# Tuning a minibinder against a Cellvibrio surface antigen domain protein

The target is a surface antigen domain-containing protein from an unclassified Cellvibrio.

Target sequence: MKKAAILLGFVGLMLLSWTGNAANVSFLKNSLLQQLTDEDITSLKQDVTQVLNKTPDQKIIRWRSANNKIQVQILPKLSFMEGSRECRRTLFKFTADQRRAEHYRFDICKDSAGRWHISDSLMRQTTDSDWSLLEDTVKEVLESDKDNRIPASWFNPDSKHSGVVVPISVLSHEGKFCRELAISIINAKGGTMDGHYTFCKVNGEWARLAR

Starting minibinder: MYEKLLEKFSEHGLYFAFNAARALKEAGYSPEERRELFRRMIKKVLKFDEEEYERALEFLIEEGGYEAFRREIRRR

Predicted structure:
């Protein structure tokens, strides 16, 4: 199973699996994060590290890609401790012209060497069965009555992981029926990964909005 | 409050409950909507009776409650 290496060393907003049957490949396809070059990723990681080290909670720091087409707002929302590790719940808003904004939230923790990592248990401990539960839950919400905003959740008793899927809005894009969802994955120790994702129905199948 | 909640709900259940409440609030549900939706979402994870739910509801959805819970767990 392949993983996008740049996602593991940074915010962790991207594909955790490169296999064609990874439950969440369509889930993350066409993200603005995937459009960043390796040089942009390095630059963004440097700025995020500086924010995590120095920026007070609730202060927004802005980053731009080298071609100025993508902007990221970085907001440390909450500082807390996980064991002996300093952690910061940090929000990221990715924007580009003619694209819907992409929002992510991660708990990012500092190791004993002073390096910041997305909470290790969130990314490395998400199992194939966790991804299957998430996929089923997302499908349940996407196929639910659009006039009733009914959220859904899942719990994996083996991993102690859980997730929340909340319908945010309904929209039409180029004649396709689409839904925006807020999706959270929560690990056994309270680490979280959150994001907003838009899915459109194409030929009877749900896919993340391409464009 | 946290010892009582931890006795009644698992540590993982409380992590889930706080994050579910936050997700509903950030999605713009009214307080009235959140009361019923939150109940539906957490019942898969938490063991609770209705009386315990009503007593804990405000704590579980208040912004400062997560920080207080994290401090209590760290002490253990």
């Amino acid at each position: 199973m392949k993983k996008a290496a740049i996602l593991l060393g940074f915010v962790g907003l991207m594909l955790l699996s490169w296999t064609g049957n990874a439950a969440n490949v369509s889930f993350l396809k066409n993200s603005l994060l995937q459009q960043l070059t390796d040089e942009d990723i390095t630059s963004l990681k440097q700025d995020v590290t500086q924010v995590l080290n120095k920026t007070p909670d609730q202060k927004i720091i802005r980053w731009r890609s080298a071609n100025n087409k993508i902007q990221v707002q970085i907001l440390p929302k909450l500082s807390f401790m996980e064991g002996s590790r300093e952690c910061r719940r940090t929000l990221f808003k990715f924007t580009a012209d003619q694209r819907r904004a992409e929002h992510y939230r991660f708990d990012i923790c500092k190791d004993s060497a002073g390096r910041w990592h997305i909470s290790d248990s969130l990314m490395r401990q998400t199992t194939d069965s966790d991804w299957s539960l998430l996929e089923d839950t997302v499908k349940e919400v996407l196929e639910s009555d659009k006039d009733n905003r009914i959220p859904a959740s899942w719990f994996n008793p083996d991993s102690k992981h859980s997730g929340v899927v909340v319908p945010i809005s309904v929209l039409s894009h180029e004649g396709k029926f689409c839904r925006e969802l807020a999706i959270s994955i929560i690990n056994a120790k309270g680490g979280t990964m959150d994001g907003h994702y838009t899915f459109c129905k194409v030929n009877g199948e749900w896919a993340r909005l391409a464009r | 409050m946290y010892e009582k909640l931890l006795e009644k709900f698992s540590e993982h259940g409380l992590y889930f409950a706080f994050n579910a409440a936050r997700a509903l609030k950030e999605a713009g549900y009214s307080p009235e909507e959140r009361r019923e939706l939150f109940r539906r979402m957490i019942k898969k994870v938490l063991k609770f009776d209705e009386e315990e739910y009503e007593r804990a509801l405000e704590f579980l959805i208040e912004e400062g409650g997560y920080e207080a819970f994290r401090r209590e767990i760290r002490r253990r």

The structures and binding effects described here may be plausible, but all are computed rather than measured.

## Trial 1: Y15E

According to the prediction, Y15E binds far better than the starting design. On the binder's second helix, Tyr15 rests against the target's Lys189 and Gly190. Glu15 keeps the Gly190 contact and forms a salt bridge with target Arg105. The binder also shifts, pairing its Glu11 with target Arg89, so the gain plausibly comes from acids meeting arginines and from the new seating. This variant becomes the parent sequence, the base for further mutations.

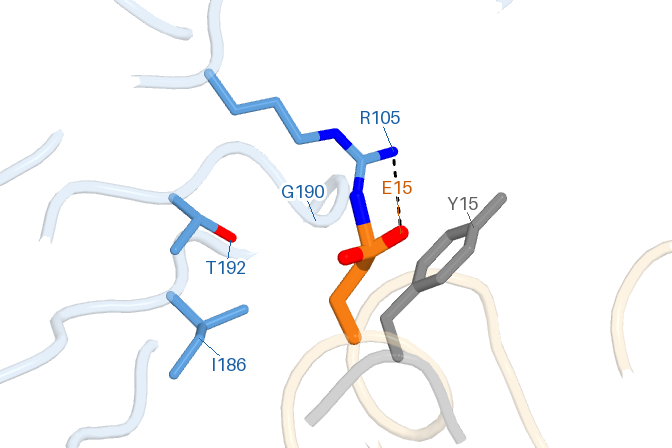
Y15E near Arg105, Ile186 and Thr192, with the old binder overlaid on the new pose, the old side chain gray, the new one orange and target residues blue. The close-ups each come from a single predicted structure, whose polar contacts are dashed; the text goes by what most predictions agree on, which may be fewer bonds.

## Trial 2: H12G+M41L

Checked in silico, H12G+M41L looks like an upgrade. Binder His12 gives up its packing on target Phe155 and Ile186, while the tiny Gly12 makes a backbone-to-backbone hydrogen bond with target Ala188. On helix 3, Leu41 preserves methionine's contacts with the target's Pro151, Ser153 and Val164 and adds Ala152. Either mutation could be responsible, and both carry forward.

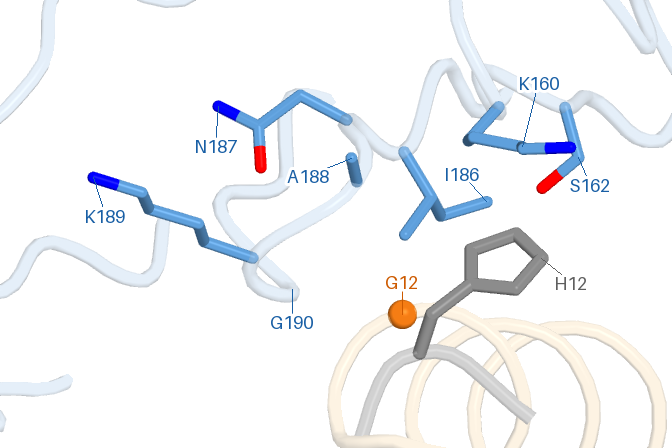
H12G beside target Lys160, Ser162, Ile186 and Ala188.

## Trial 3: F16S+F69Y

The predicted affinity of F16S+F69Y comes out far behind the parent sequence, and the complex cannot be modelled reliably. Binder Phe16 lies across the target's Ser153, Ser162, Gly163 and Ile186, a surface serine is too small to cover. Phe69, on helix 5, has no consistent target contact, making the lost ring at 16 the likelier cause. Both mutations are dropped.

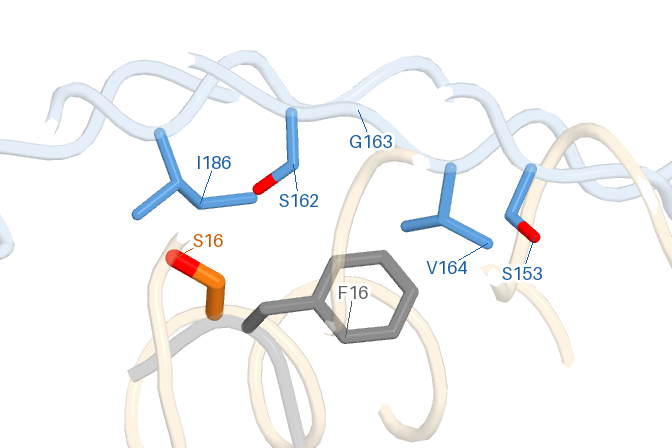
F16S overlaid on the parent pose, near target Ser153, Ser162 and Ile186.

## Trial 4: E11S+N19H+I73L

E11S+N19H+I73L is expected to weaken binding. The binder's His19 hydrogen-bonds to target Arg105, Thr192 and Asp194, far more engagement than Asn19's glancing contact. But Ser11 cannot keep glutamate's salt bridge to target Arg89, and binder Glu15 stops packing on Arg105. Position 73 stays off the interface. The new hydrogen bonds apparently fail to repay the losses, and the parent sequence stands.

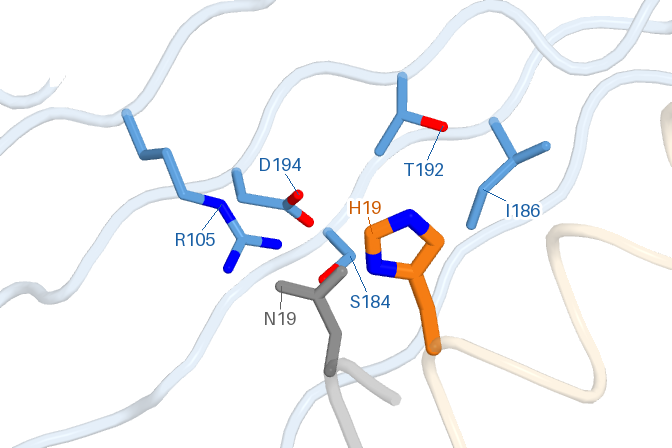
N19H among target Arg105, Ile186, Thr192 and Asp194.

## Trial 5: G12H+R22L

The model has G12H+R22L binding better than the parent sequence. The binder's restored His12 packs on target Phe155, Ile186 and Ala188 and hydrogen-bonds to Ser162 and the Lys160 backbone. Leu22 forfeits arginine's salt bridge with target Asp194, and as the pose shifts, binder Glu15 leaves Arg105. Histidine's snug fit may outweigh those losses, though the pair isn't separated. Both mutations are kept.

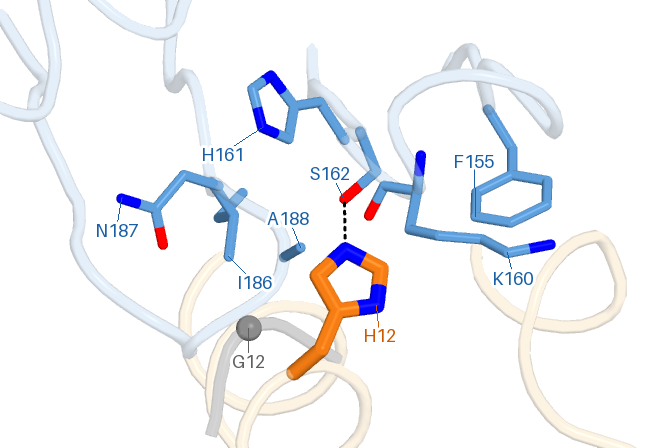
G12H against target Phe155, Lys160, Ser162 and Ile186.

## Trial 6: A20D+K44F

In silico, A20D+K44F is a major downgrade, with no dependable pose. Binder Ala20 touches target Val164, a greasy neighbor for a charged aspartate. On helix 3, Lys44 hydrogen-bonds to the backbone of target Ser153, which a phenylalanine side chain cannot do. Either change could do the damage, and neither is kept.

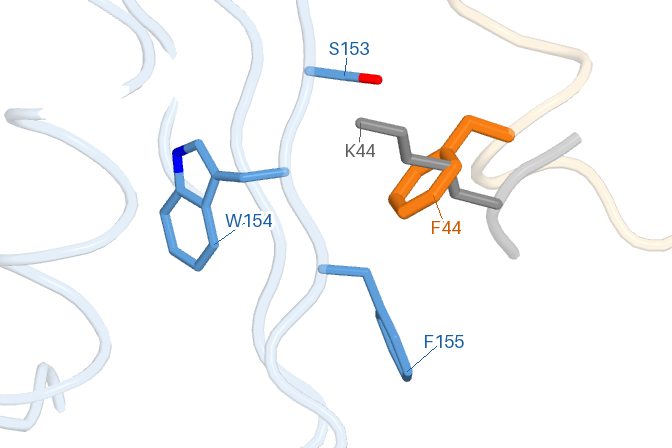
K44F beside target Ser153, Trp154 and Phe155.

## Trial 7: E11Q+L24I

Set against the parent sequence, E11Q+L24I falls far behind in computed affinity. Before and after, binder position 11 only grazes target Lys189 and Gly190, and position 24 only brushes Pro151 and Val166. Binder Tyr29 does lose its packing on Val166, but the contacts don't explain so large a drop. The variant is set aside.

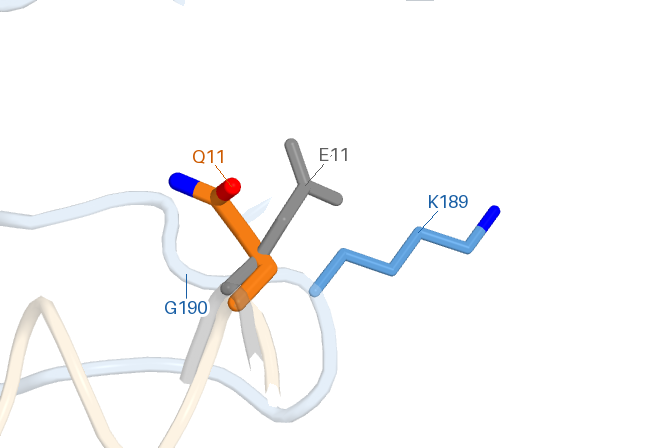
E11Q near target Lys189 and Gly190.

## Trial 8: F16L

F16L is predicted to weaken binding sharply, leaving no trustworthy pose. In the parent sequence, Phe16 covers the target's Ser153, Ser162 and Val164. With only one mutation, the attribution is clear. Leucine is hydrophobic too, so this patch of strand seems to need the breadth and flatness of the ring. Phe16 stays.

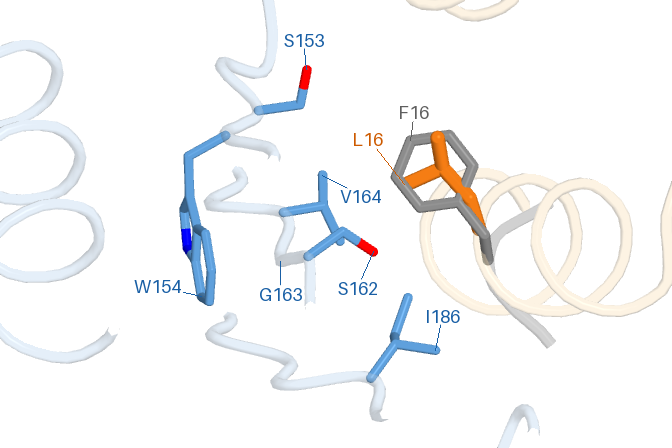
F16L facing target Ser153, Ser162, Val164 and Ile186.

## Trial 9: H12Q+A27W

By the prediction, H12Q+A27W binds far worse, and its placement is uncertain. Gln12 could still make hydrogen bonds but lacks the histidine ring that meets target Phe155. Binder Ala27 sits close enough for a backbone hydrogen bond to target Arg149, so tryptophan may simply not fit. Since glycine at 12 was tolerated earlier, crowding at 27 is a reasonable suspect. Both are discarded.

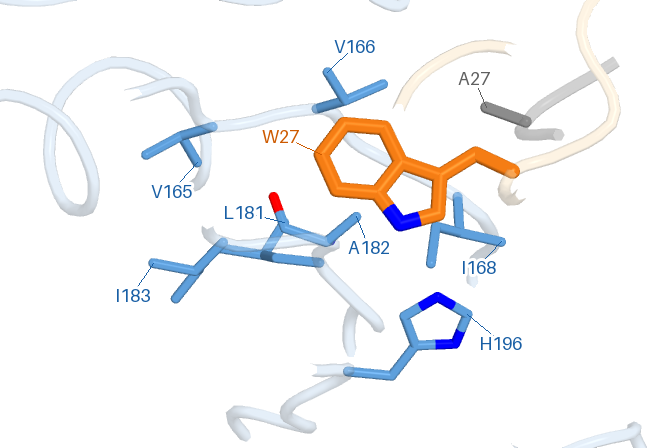
A27W overlaid on the parent pose, near target Val166, Ile168 and His196.

## Trial 10: F18W+Y29Q+R70F

Computationally, F18W+Y29Q+R70F looks like a steep downgrade, with no convincing complex. In the parent sequence, Phe18 leans on target Arg105, and Arg70 on target Leu78 and Phe80. Tyr29, in the binder loop after helix 2, packs on target Arg149 and Val166 and hydrogen-bonds to the Arg149 backbone. With such scattered sites disturbed together, blame can't be assigned. The parent sequence remains.

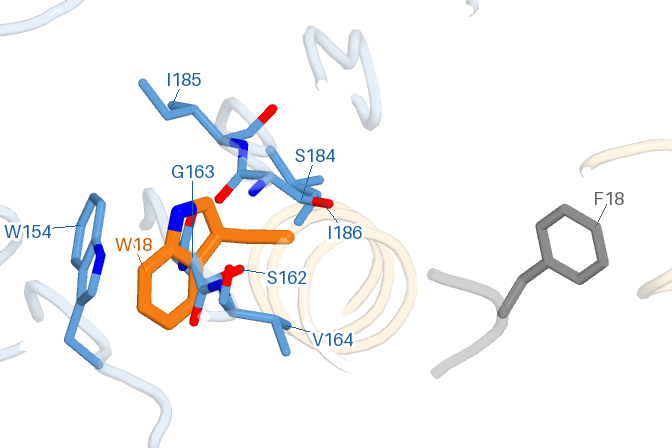
F18W overlaid on the parent pose, near target Trp154, Val164 and Ile186.

## Trial 11: K44R+Y66G+R74M

The modelled affinity of K44R+Y66G+R74M trails the parent sequence badly. Binder Arg44 keeps the hydrogen bond to target Ser153 and adds a salt bridge with Glu140. Helix 5, however, loses its hold: Gly66 lacks tyrosine's hydrogen bond to target Arg89, and Met74 abandons arginine's packing on target Phe80. Glycine may also loosen the helix, and binder Phe16 slips off target Val164. Nothing carries forward.

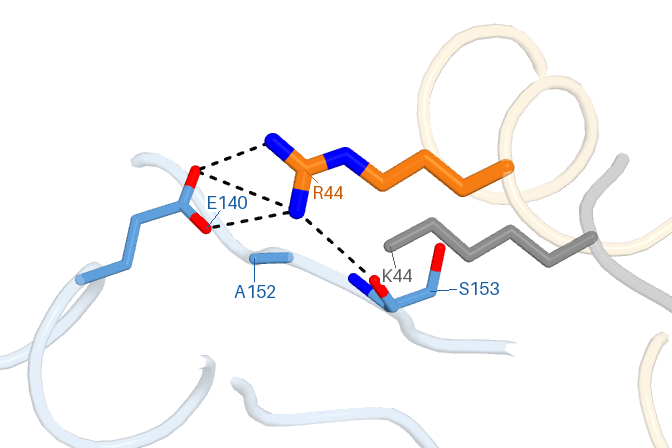
K44R near target Glu140 and Ser153, with the old binder overlaid on the new pose.

## Trial 12: E15Q+L22R+I61E

The expectation is that E15Q+L22R+I61E strengthens binding. Binder Glu15, by now paired with target Arg89, becomes a glutamine that hydrogen-bonds to that arginine and packs on Ile186, Gly190 and Thr192. Arg22 regains its salt bridge to target Asp194, despite the like charge of nearby Arg105. Binder Asn19 picks up hydrogen bonds to target Ser184 and Thr192, while position 61, on helix 4, makes no steady contact. A better-fitting polar network along helix 2 is the likely explanation. All three mutations join the parent sequence.

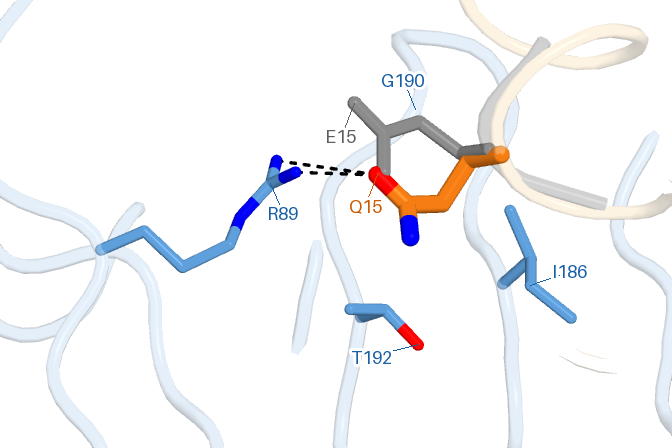
E15Q among target Arg89, Ile186, Gly190 and Thr192.

## Trial 13: Y29Q+Y66Q+R70E

The prediction puts Y29Q+Y66Q+R70E far below the parent sequence, without a reliable pose. The binder loses the tyrosines that hydrogen-bond to target Arg149 and Arg89, along with the arginine lying on target Phe80. Glu70 might be expected to suit nearby Arg89 better, but any such benefit is swamped. The variant is dropped.

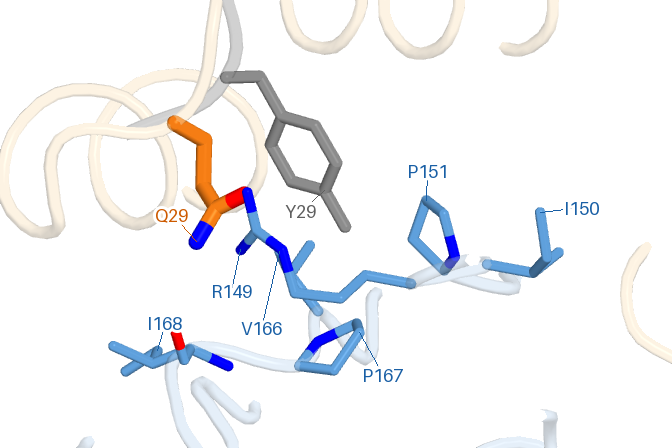
Y29Q overlaid on the parent pose, near target Arg149, Pro151 and Val166.

## Trial 14: E11D+E67M+R74Y

Tested computationally, E11D+E67M+R74Y looks like a wash. Binder Asp11 skims target Lys189 and Gly190 as glutamate does. Met67 firms up a faint contact with target Leu78, and Tyr74 packs on target Met81 where arginine hydrogen-bonds to its backbone. Meanwhile, binder Asn19 and Ala27 lose some packing. These small trades appear to cancel, and the parent sequence is retained.

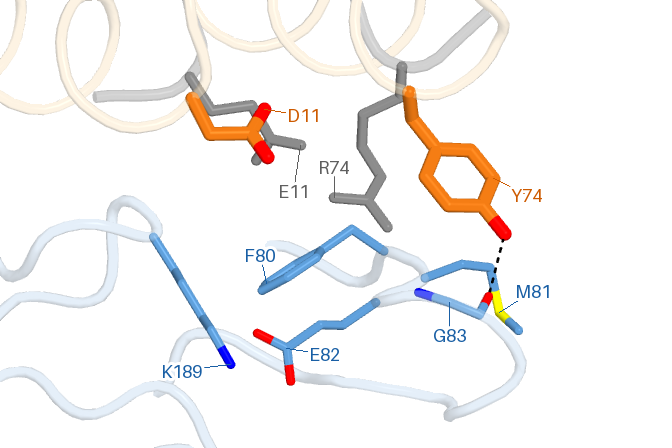
R74Y and E11D, with target Phe80, Met81, Glu82 and Lys189.

## Trial 15: F16Y+Y29Q

Predicted affinity for F16Y+Y29Q lands far behind, and no pose is credible. Tyr16 keeps the binder's ring but brings a hydroxyl to a close-packed spot by target Val164. Gln29 again removes the aromatic contact with target Arg149. Every variant carrying Y29Q has fared badly, so tyrosine at 16 can't be judged on its own. Neither is adopted.

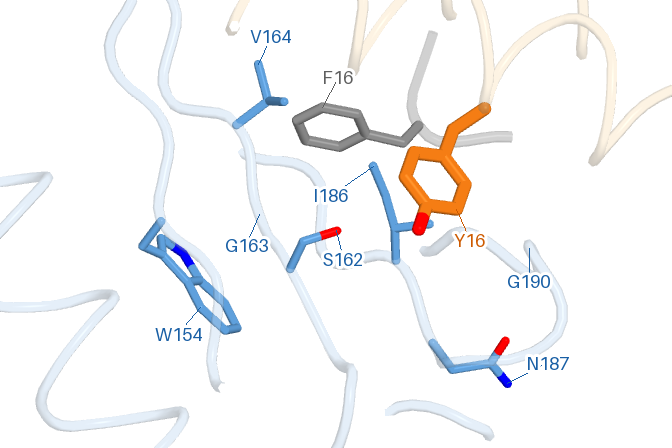
F16Y facing target Ser162, Gly163, Val164 and Ile186.

## Trial 16: E11H+F16D+R70I

E11H+F16D+R70I is expected to weaken binding greatly, and the complex is again unresolved. Binder position 11 is peripheral, and Ile70 replaces the arginine on target Phe80. Asp16 swaps the ring over target Val164 for a small, charged group. Given the F16L result, that alone could account for the decline. The mutations are discarded.

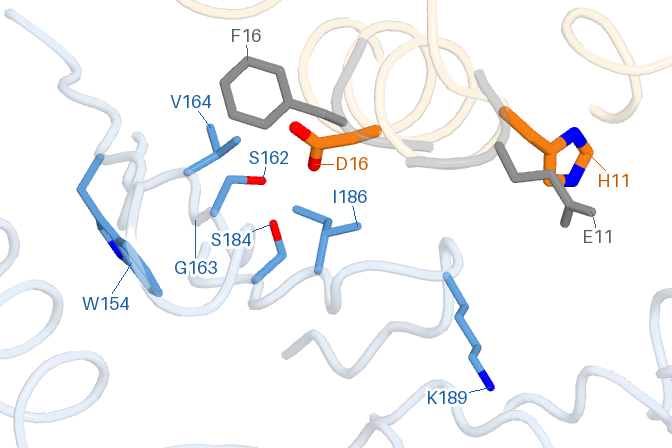
F16D and E11H overlaid on the parent pose, near target Ser162, Val164, Ile186 and Lys189.

## What this target wants from a binder

The best design comes from trial 12. It differs from the start by Y15Q+M41L+I61E and is predicted to bind far better, with a confidently modelled interface.

Final sequence: MYEKLLEKFSEHGLQFAFNAARALKEAGYSPEERRELFRRLIKKVLKFDEEEYERALEFLEEEGGYEAFRREIRRR

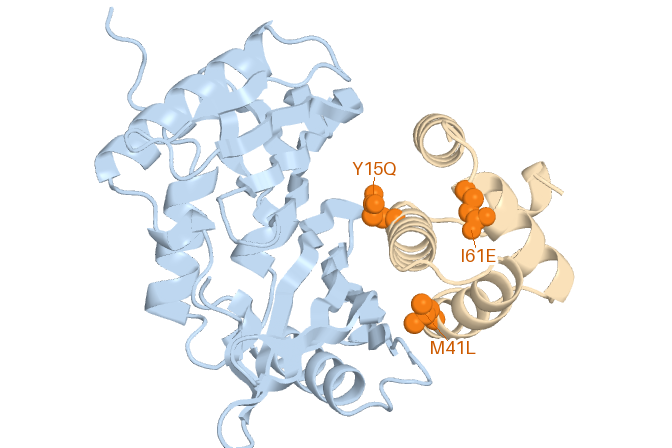
The final complex, with the target pale blue, the binder pale orange and side chains that differ from the start as orange spheres.

The predictions favor a binder whose helix 2 lies closely on the target's strands, with phenylalanine at 16 over Ser153, Ser162 and Val164. At binder position 15, they prefer glutamate to tyrosine, and the best design uses glutamine to reach target Arg89. Around these, the binder's His12 fits by target Phe155, Asn19 bonds to Ser184 and Thr192, and Arg22 pairs with Asp194, although improved variants also carried Gly12 or Leu22.

Other preferences rest on combined mutations and are less certain. They include small alanines at binder positions 20 and 27, Tyr29 against target Arg149, a hydrophobic residue at 41 on target Pro151, and a hydrogen-bond donor at 44 for the Ser153 backbone. On helix 5, the binder's Tyr66 and Arg70 appear worth keeping against target Arg89 and Phe80.

The predictions argue against replacing Phe16, and more tentatively against adding charge or bulk at the close-fitting alanines or removing the contacting tyrosines. An extra salt bridge or hydrogen bond is not enough in these models when existing contacts are given up along with it.